# Side-chain edits at a nanobody interface with Devosia adenylate kinase

The nanobody covered a surface of Devosia adenylate kinase formed by several helices and neighbouring loops, where aromatic side chains lay among charged and polar groups.

Target sequence: MADAVRVLITGNGGSGKTWLGERLSRRLAVPLVRLDDLYWEGAYGGKERDKRVVFDEVVERATEGSWVMEGVYGWLLPAALPRASEFIFLDLPVEECLDNVRRRGNQGGGSEASFAALLAWVAEYPTRSNANSRQAHQQLWDGFEGTKYVLGNRGEIDEFAGLR

Starting nanobody (VHH): QVQLQESGGGLVQPGGSLRLSCAASGFTSDADEMSWVRQAPGEGREWVSSIISLFGITYYADSVKGRFTIARDNVKNTLYLLMDSLKSDDTAVYYCAREVSGRYIVITSWGQGTQVTVSS

Folding the sequences together gives this model.
């Protein structure tokens, strides 16, 4: 049995985390773990879960076999990072991320106000001061000592996905 | 409904130290993200440091890394910033902030600020 494949992907909303995660999951034949699905109960507008419970679940899940895991939550990524074999930071310009979100439209079924909130949240990524920020993701990426990549545009993401 | 009040600022010489405090009143969780943000005269607000004490997660702006330490006393519901090796560039009003998030919604509570002046 080859060494376990444990790929962690982070980046802004609209950066392509889920697209890349799904593609790698399929090509590598390993489960995709979406951190949004663990942290939120139900569809958009659902209730957040207790952060300690979610963190502990991710710690446990990260020890199980091979996986691809993706999410924006810089407070939750450390639960998986000790087990990750690869760490990928999708560091697209914020305007590209916004364009991607706009192109997909309001797919969560929420109000136009909630979609506007999503766009504002995506726009704030390079300047906000929390664990789900570009600076927090950069700090985690800088400190990771395994195999790591930063991908700065759609072409690099497509090429990366093609090589797998 | 969280109220935040900073203290501990003052005048200090380059190379000196200060400890800022931020008392939080009202309900807070050790899972809340608490931050220090500073604003120099004529400048925009600059993030300094953040902590989520539940997980022991701290992170710092490059400009203060290695010199500043953030900590939270959950019993006293107080956030601290220990500032060492202070430079004139650290002169600013320092604000305490608490972030409360929903999905795609971020609400930040701010304190009134405390002045730090680093001058020879």
């Amino acid at each position: 049995m080859a060494d376990a494949v444990r790929v962690l992907i982070t980046g802004n909303g609209g950066s392509g985390k889920t697209w890349l995660g799904e593609r790698l999951s399929r090509r590598l034949a390993v489960p995709l773990v979406r951190l949004d699905d663990l942290y939120w109960e139900g569809a958009y507008g659902g209730k957040e879960r207790d952060k300690r419970v979610v963190f502990d679940e991710v710690v446990e899940r990260a020890t199980e076999g091979s996986w691809v895991m993706e999410g924006v939550y810089g407070w939750l990524l450390p639960a998986a990072l000790p087990r990750a074999s690869e760490f990928i930071f999708l560091d697209l310009p914020v305007e590209e991320c916004l364009d991607n979100v706009r192109r997909r439209g309001n797919q969560g079924g929420g109000s136009e106000a909630s979609f506007a909130a999503l766009l504002a949240w995506v726009a704030e990524y390079p300047t906000r001061s929390n664990a789900n920020s570009r600076q927090a993701h950069q700090q985690l990426w800088d400190g990771f000592e395994g195999t790591k990549y930063v991908l700065g545009n759609r072409g690099e993401i497509d090429e990366f996905a093609g090589l797998r | 409904q969280v109220q935040l009040q900073e203290s501990g600022g003052g005048l200090v010489q380059p190379g000196g130290s200060l400890r800022l405090s931020c008392a939080a009143s009202g309900f807070t969780s050790d899972a809340d993200e608490m931050s220090w943000v500073r604003q120099a005269p004529g400048e925009g607000r600059e993030w300094v440091s953040s902590i989520i004490s539940l997980f022991g997660i701290t992170y710092y702006a490059d400009s203060v890394k290695g010199r500043f330490t953030i900590a939270r006393d959950n019993v006293k519901n107080t956030l601290y910033l220990l500032m060492d090796s202070l430079k004139s560039d650290d002169t600013a009003v320092y604000y305490c902030a608490r972030e409360v998030s929903g999905r795609y919604i971020v609400i930040t509570s701010w304190g009134q600020g405390t002045q730090v002046t680093v001058s020879s």

Every structure and every verdict on binding was computed, not measured. Numbering is sequential along each chain and follows no antibody scheme. Residues belong to the nanobody unless marked as the target's. Each round modified the incumbent, the best design up to that point.

## Round 1: Y104V

The Y104V variant showed far poorer predicted binding. Y104, in CDR3, had rested against target Y44, A117, L118 and W121, and the variant could not be placed reliably. Valine was probably too short to span this hydrophobic patch. The starting design was kept.

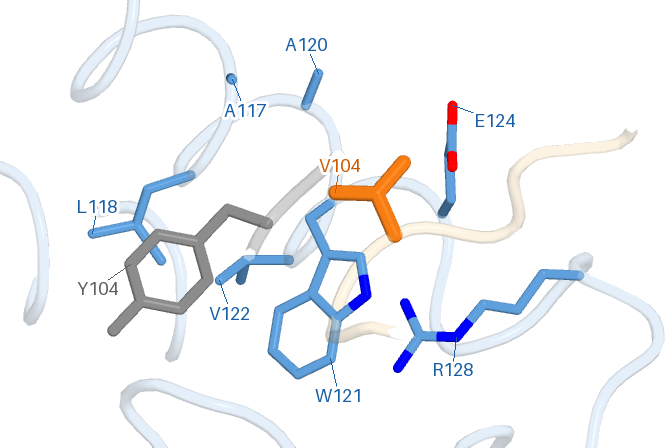
Y104V overlaid on the earlier pose, with the old side chain gray, the new one orange and target residues, including A117, L118 and W121, blue. In every panel, a dashed line is a polar contact in that particular model; the discussion ignores those that don't recur across predictions.

## Round 2: Y59V

Relative to the incumbent, Y59V was predicted to bind worse and was dropped. The CDR2 tyrosine had lain against target A131, A136 and Q139. No dependable pose emerged with valine, which suggested that the broad ring helped seat the loop.

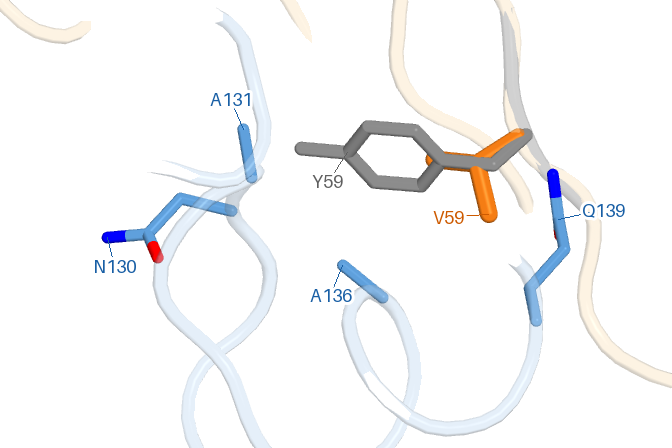
Y59V overlaid on the earlier pose, beside target A131, A136 and Q139.

## Round 3: E33P

As a result of E33P, much predicted affinity was lost, and the incumbent stood. E33, in CDR1, had touched target N130 and A131 and hydrogen-bonded to the latter's backbone. The variant's placement was uncertain. Proline lacks a polar side chain and may also have distorted the loop.

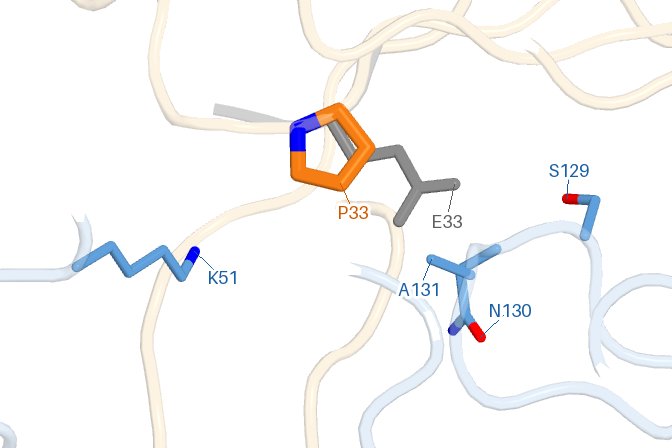
E33P beside target S129, N130 and A131.

## Round 4: R103W/V106L

The computed affinity of R103W/V106L came out far behind the incumbent's, and neither edit was kept. In CDR3, R103 had leaned on target W40 and Y44, while V106 only grazed target W121. The variant had no convincing pose, and the loss could not be assigned to either edit.

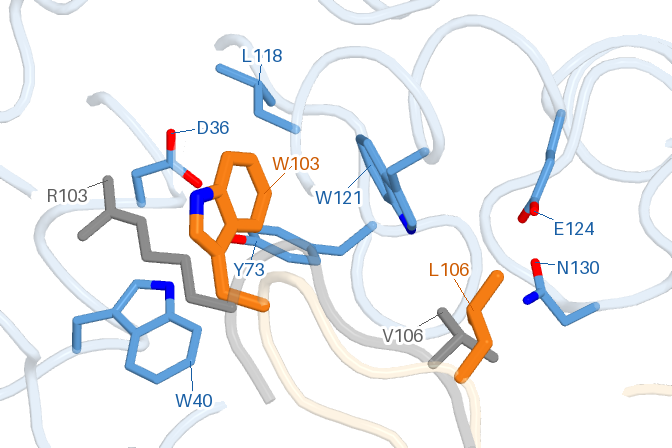
R103W/V106L near target W40, Y73, L118 and W121.

## Round 5: L54R/R103N

The L54R/R103N variant showed better predicted binding and became the incumbent. In CDR2, R54 preserved leucine's contact with target R52 and added a salt bridge to target D56, which plausibly offset the closeness of two positive charges. In CDR3, the shorter N103 retained target W40 but gave up target Y44. This round did not separate the two contributions.

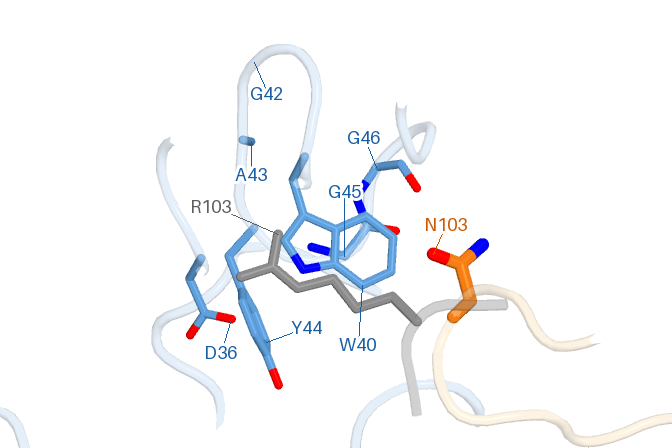
R103N beside target W40, Y44 and G45.

## Round 6: E33A

Compared with the incumbent, E33A was expected to bind far worse and was discarded. Alanine removed the carboxylate of a side chain that had met target N130 and bonded to the backbone of target A131. No reliable pose remained. Because alanine lacks proline's rigidity, the missing interactions became the likelier explanation for both losses.

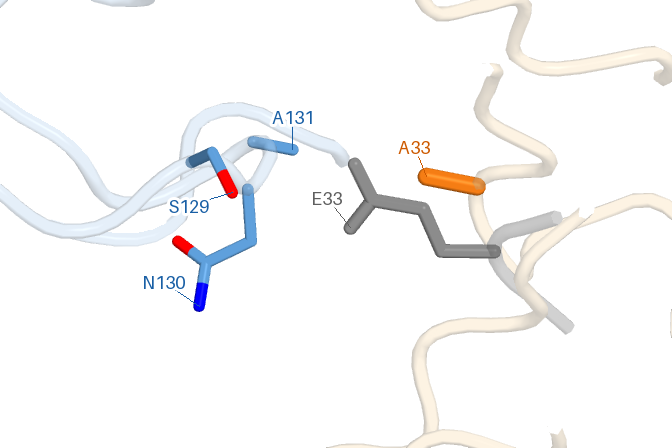
E33A beside target S129, N130 and A131.

## Round 7: T58I

With T58I, predicted affinity was neither appreciably gained nor lost, so threonine stayed. This CDR2 residue had hydrogen-bonded through its backbone to target Q139. Isoleucine made no lasting contact, although neighbouring Y59 picked up target L140. Either the bond mattered little or the new packing compensated.

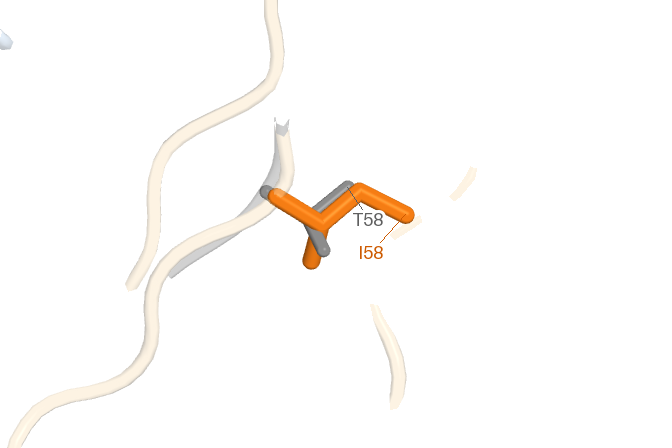
T58I, with no target residue near enough to be drawn.

## Round 8: Y104P

Set against the incumbent, the modelled affinity of Y104P fell far behind, and tyrosine was retained. Proline still touched target Y44 and W121 and reached target W40, but it lost target L118, while N103 separated from target W40. As with valine, a small nonpolar residue appeared unable to replace the aromatic ring.

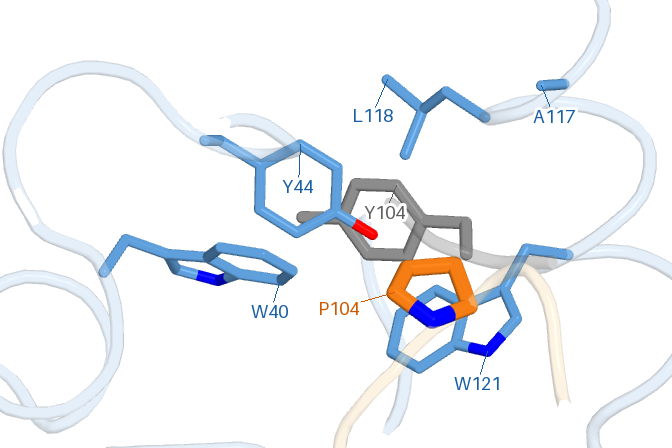
Y104P among target W40, Y44, L118 and W121.

## Round 9: I52V/N103M

The I52V/N103M variant showed much poorer predicted binding and was set aside. I52, in CDR2, had contacted target W75, and N103 had contacted target W40. Shortening the first or making the second nonpolar could have been responsible, but the paired edits and uncertain pose left this open.

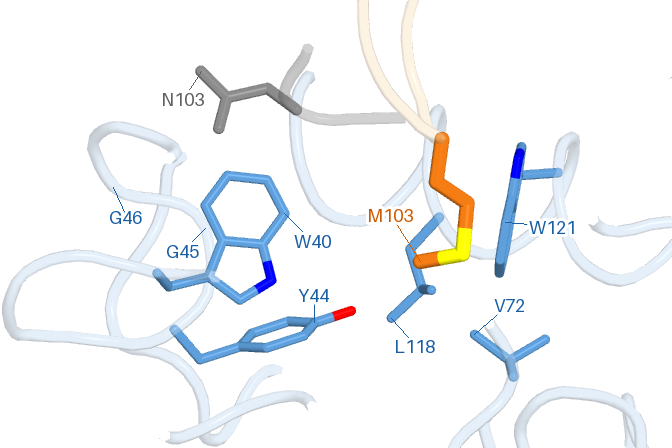
N103M overlaid on the earlier pose, near target W40, Y44 and G45.

## Round 10: E33H/Y104V

Relative to the incumbent, E33H/Y104V was predicted to bind far worse and was rejected. It replaced both the glutamate at target N130 and A131 and the ring against target Y44, L118 and W121, leaving no trustworthy pose. Since Y104V alone had been very costly in the starting design, little could be inferred about histidine.

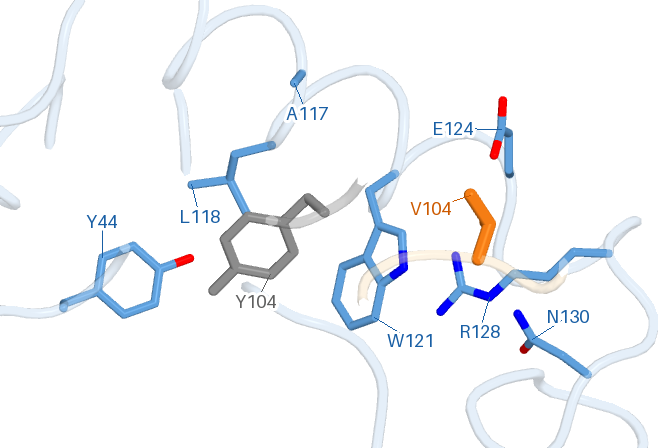
Y104V overlaid on the earlier pose, near target Y44, L118 and W121.

## Round 11: S29G/F55I

S29G/F55I resulted in a large loss of computed affinity and was not carried forward. S29, in CDR1, had only brushed target R52, whereas the nanobody's F55, in CDR2, had nestled against target K51, R52, F55 and W75. The variant's position was unresolved. Loss of the ring seemed the likelier cause, though glycine could also have loosened CDR1.

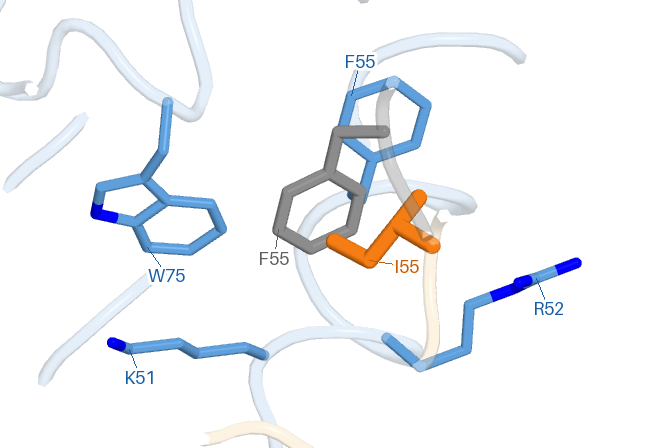
F55I facing target K51, R52, F55 and W75.

## Round 12: E33D

The predicted affinity of E33D came out behind the incumbent's, so glutamate stayed. Aspartate preserved the contact with target N130 and the bond to the backbone of target A131, but the salt bridge from R54 to target D56 disappeared. Making the same bond with a shorter side chain may have displaced CDR2 slightly.

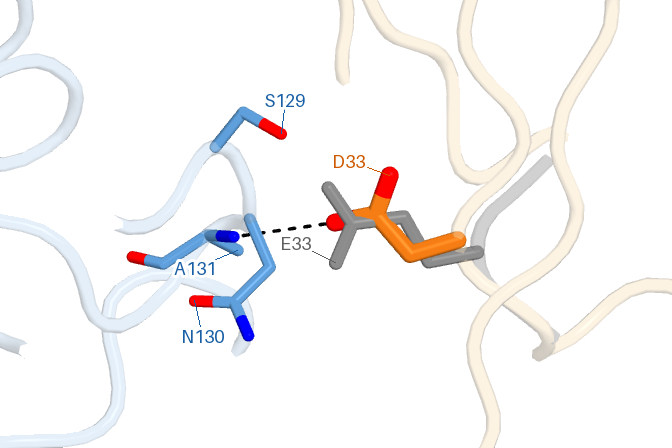
E33D beside target S129, N130 and A131.

## Round 13: G102R

The G102R variant showed far better predicted binding and became the incumbent. Like glycine before it, this CDR3 arginine only skimmed target E48, so its contacts did not explain the gain. Longer-range attraction to that glutamate, or a less flexible loop, might have contributed.

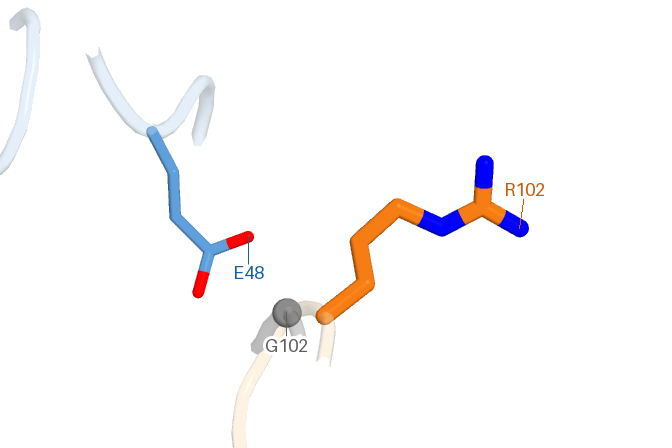
G102R near target E48.

## Round 14: F55E/Y59F

Against the incumbent, F55E/Y59F was expected to bind far worse and was dropped. E55 gave up the packing on target K51, R52, F55 and W75 and sat near the similarly charged target D50. The nanobody shifted, parting R54 from target R52 and D56, and I57 from target P78.

F59 kept target A131 and A136 and added target G74, W75 and L140, while framework V37 and W47 also gained contacts. These did not compensate. Putting an acid in an aromatic site was a plausible cause, though it was not tested alone.

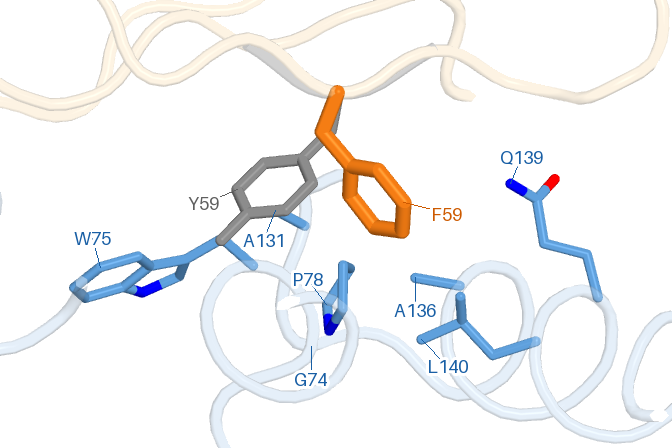
Y59F with the old binder overlaid on the new pose, near target G74, W75, A131, A136 and L140.

## Round 15: F55M

F55M left predicted affinity about where it was, and phenylalanine was kept. Methionine maintained contact with target K51, F55 and W75, losing only target R52. A large, flexible hydrophobic side chain thus appeared sufficient here, even without a ring.

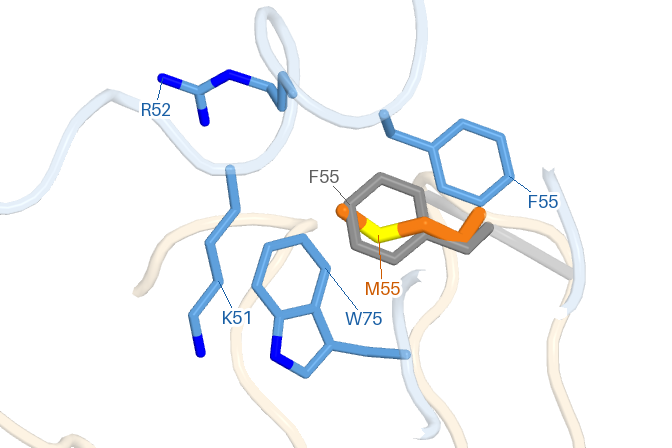
F55M facing target K51, R52, F55 and W75.

## Round 16: R54W/N103L

In modelled affinity, R54W/N103L trailed far behind the incumbent, which was retained. W54 lay against target R52 and F55 but could not form the salt bridge to target D56. In the incumbent, N103 had hydrogen-bonded to the backbone of target G45 and, through its own backbone, to target E48. Leucine merely touched target G45, losing both bonds and the contact with target W40.

Y104 also left target W40, and the nanobody's F55 left target R52. Lost polar interactions at either edited site could have contributed.

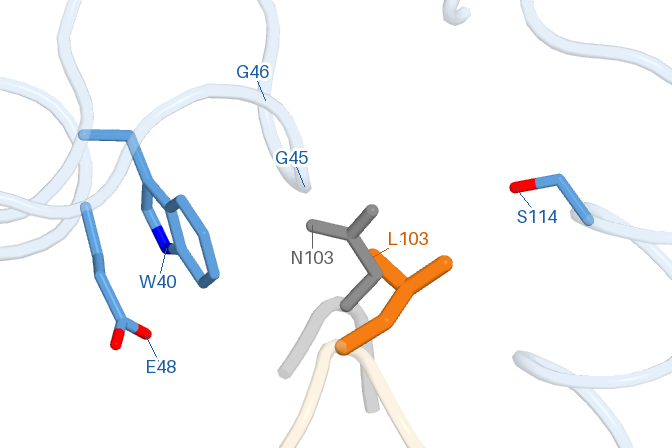
N103L beside target W40, G45 and E48.

## Round 17: R54L

The R54L variant showed poorer predicted binding, and arginine stayed. The restored leucine still met target R52 but lacked the bridge to target D56, and N103 slipped off target W40. This reversion isolated a benefit of R54, probably arising from its charge pairing.

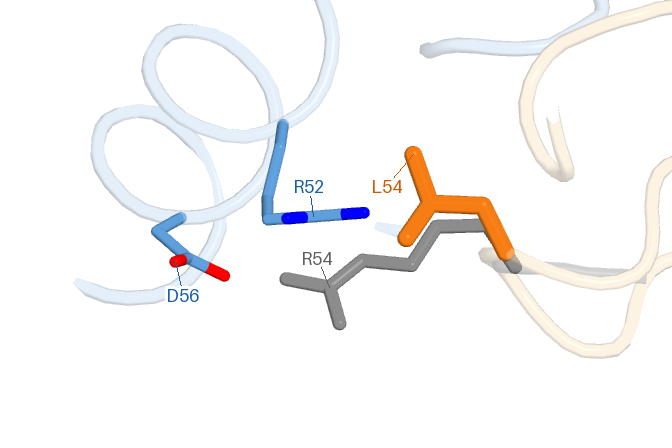
R54L beside target R52 and D56.

## The resulting design and what the predictions favored

The best design carried L54R/G102R/R103N. It was predicted to bind far better than the starting nanobody, with a confidently modelled interface.

Final sequence: QVQLQESGGGLVQPGGSLRLSCAASGFTSDADEMSWVRQAPGEGREWVSSIISRFGITYYADSVKGRFTIARDNVKNTLYLLMDSLKSDDTAVYYCAREVSRNYIVITSWGQGTQVTVSS

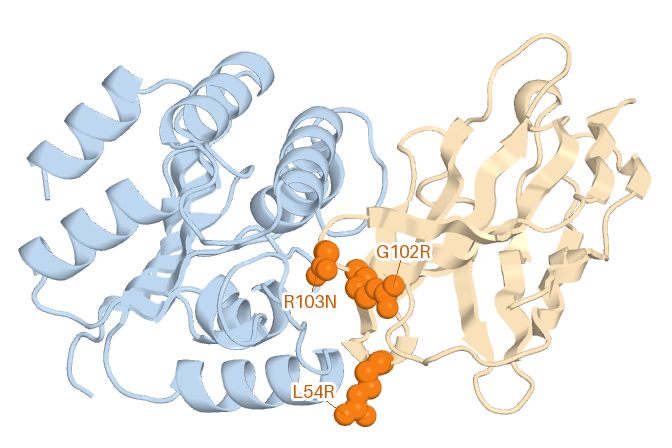
The final complex, with the target pale blue, the nanobody pale orange and the L54R/G102R/R103N side chains as orange spheres.

The predictions favored large side chains on the target's hydrophobic patches. Position 104 was best served by tyrosine against target W40, Y44, A117, L118 and W121, and position 55 by phenylalanine or methionine against target F55 and W75. Tyrosine was preferred to valine at 59, over target A131 and A136.

Among polar residues, they favored glutamate at 33 for the backbone of target A131, arginine at 54 for target D56, and arginine at 102 for reasons the contacts left unclear. Asparagine at 103 fitted the loop around target G45, although it was never tested alone. Position 58 tolerated isoleucine.

The predictions argued against small residues at 104, a shortened or missing acid at 33, and leucine at 54. Less certainly, because those edits came in pairs, they also disfavored glutamate or isoleucine at 55 and hydrophobic replacements at 103.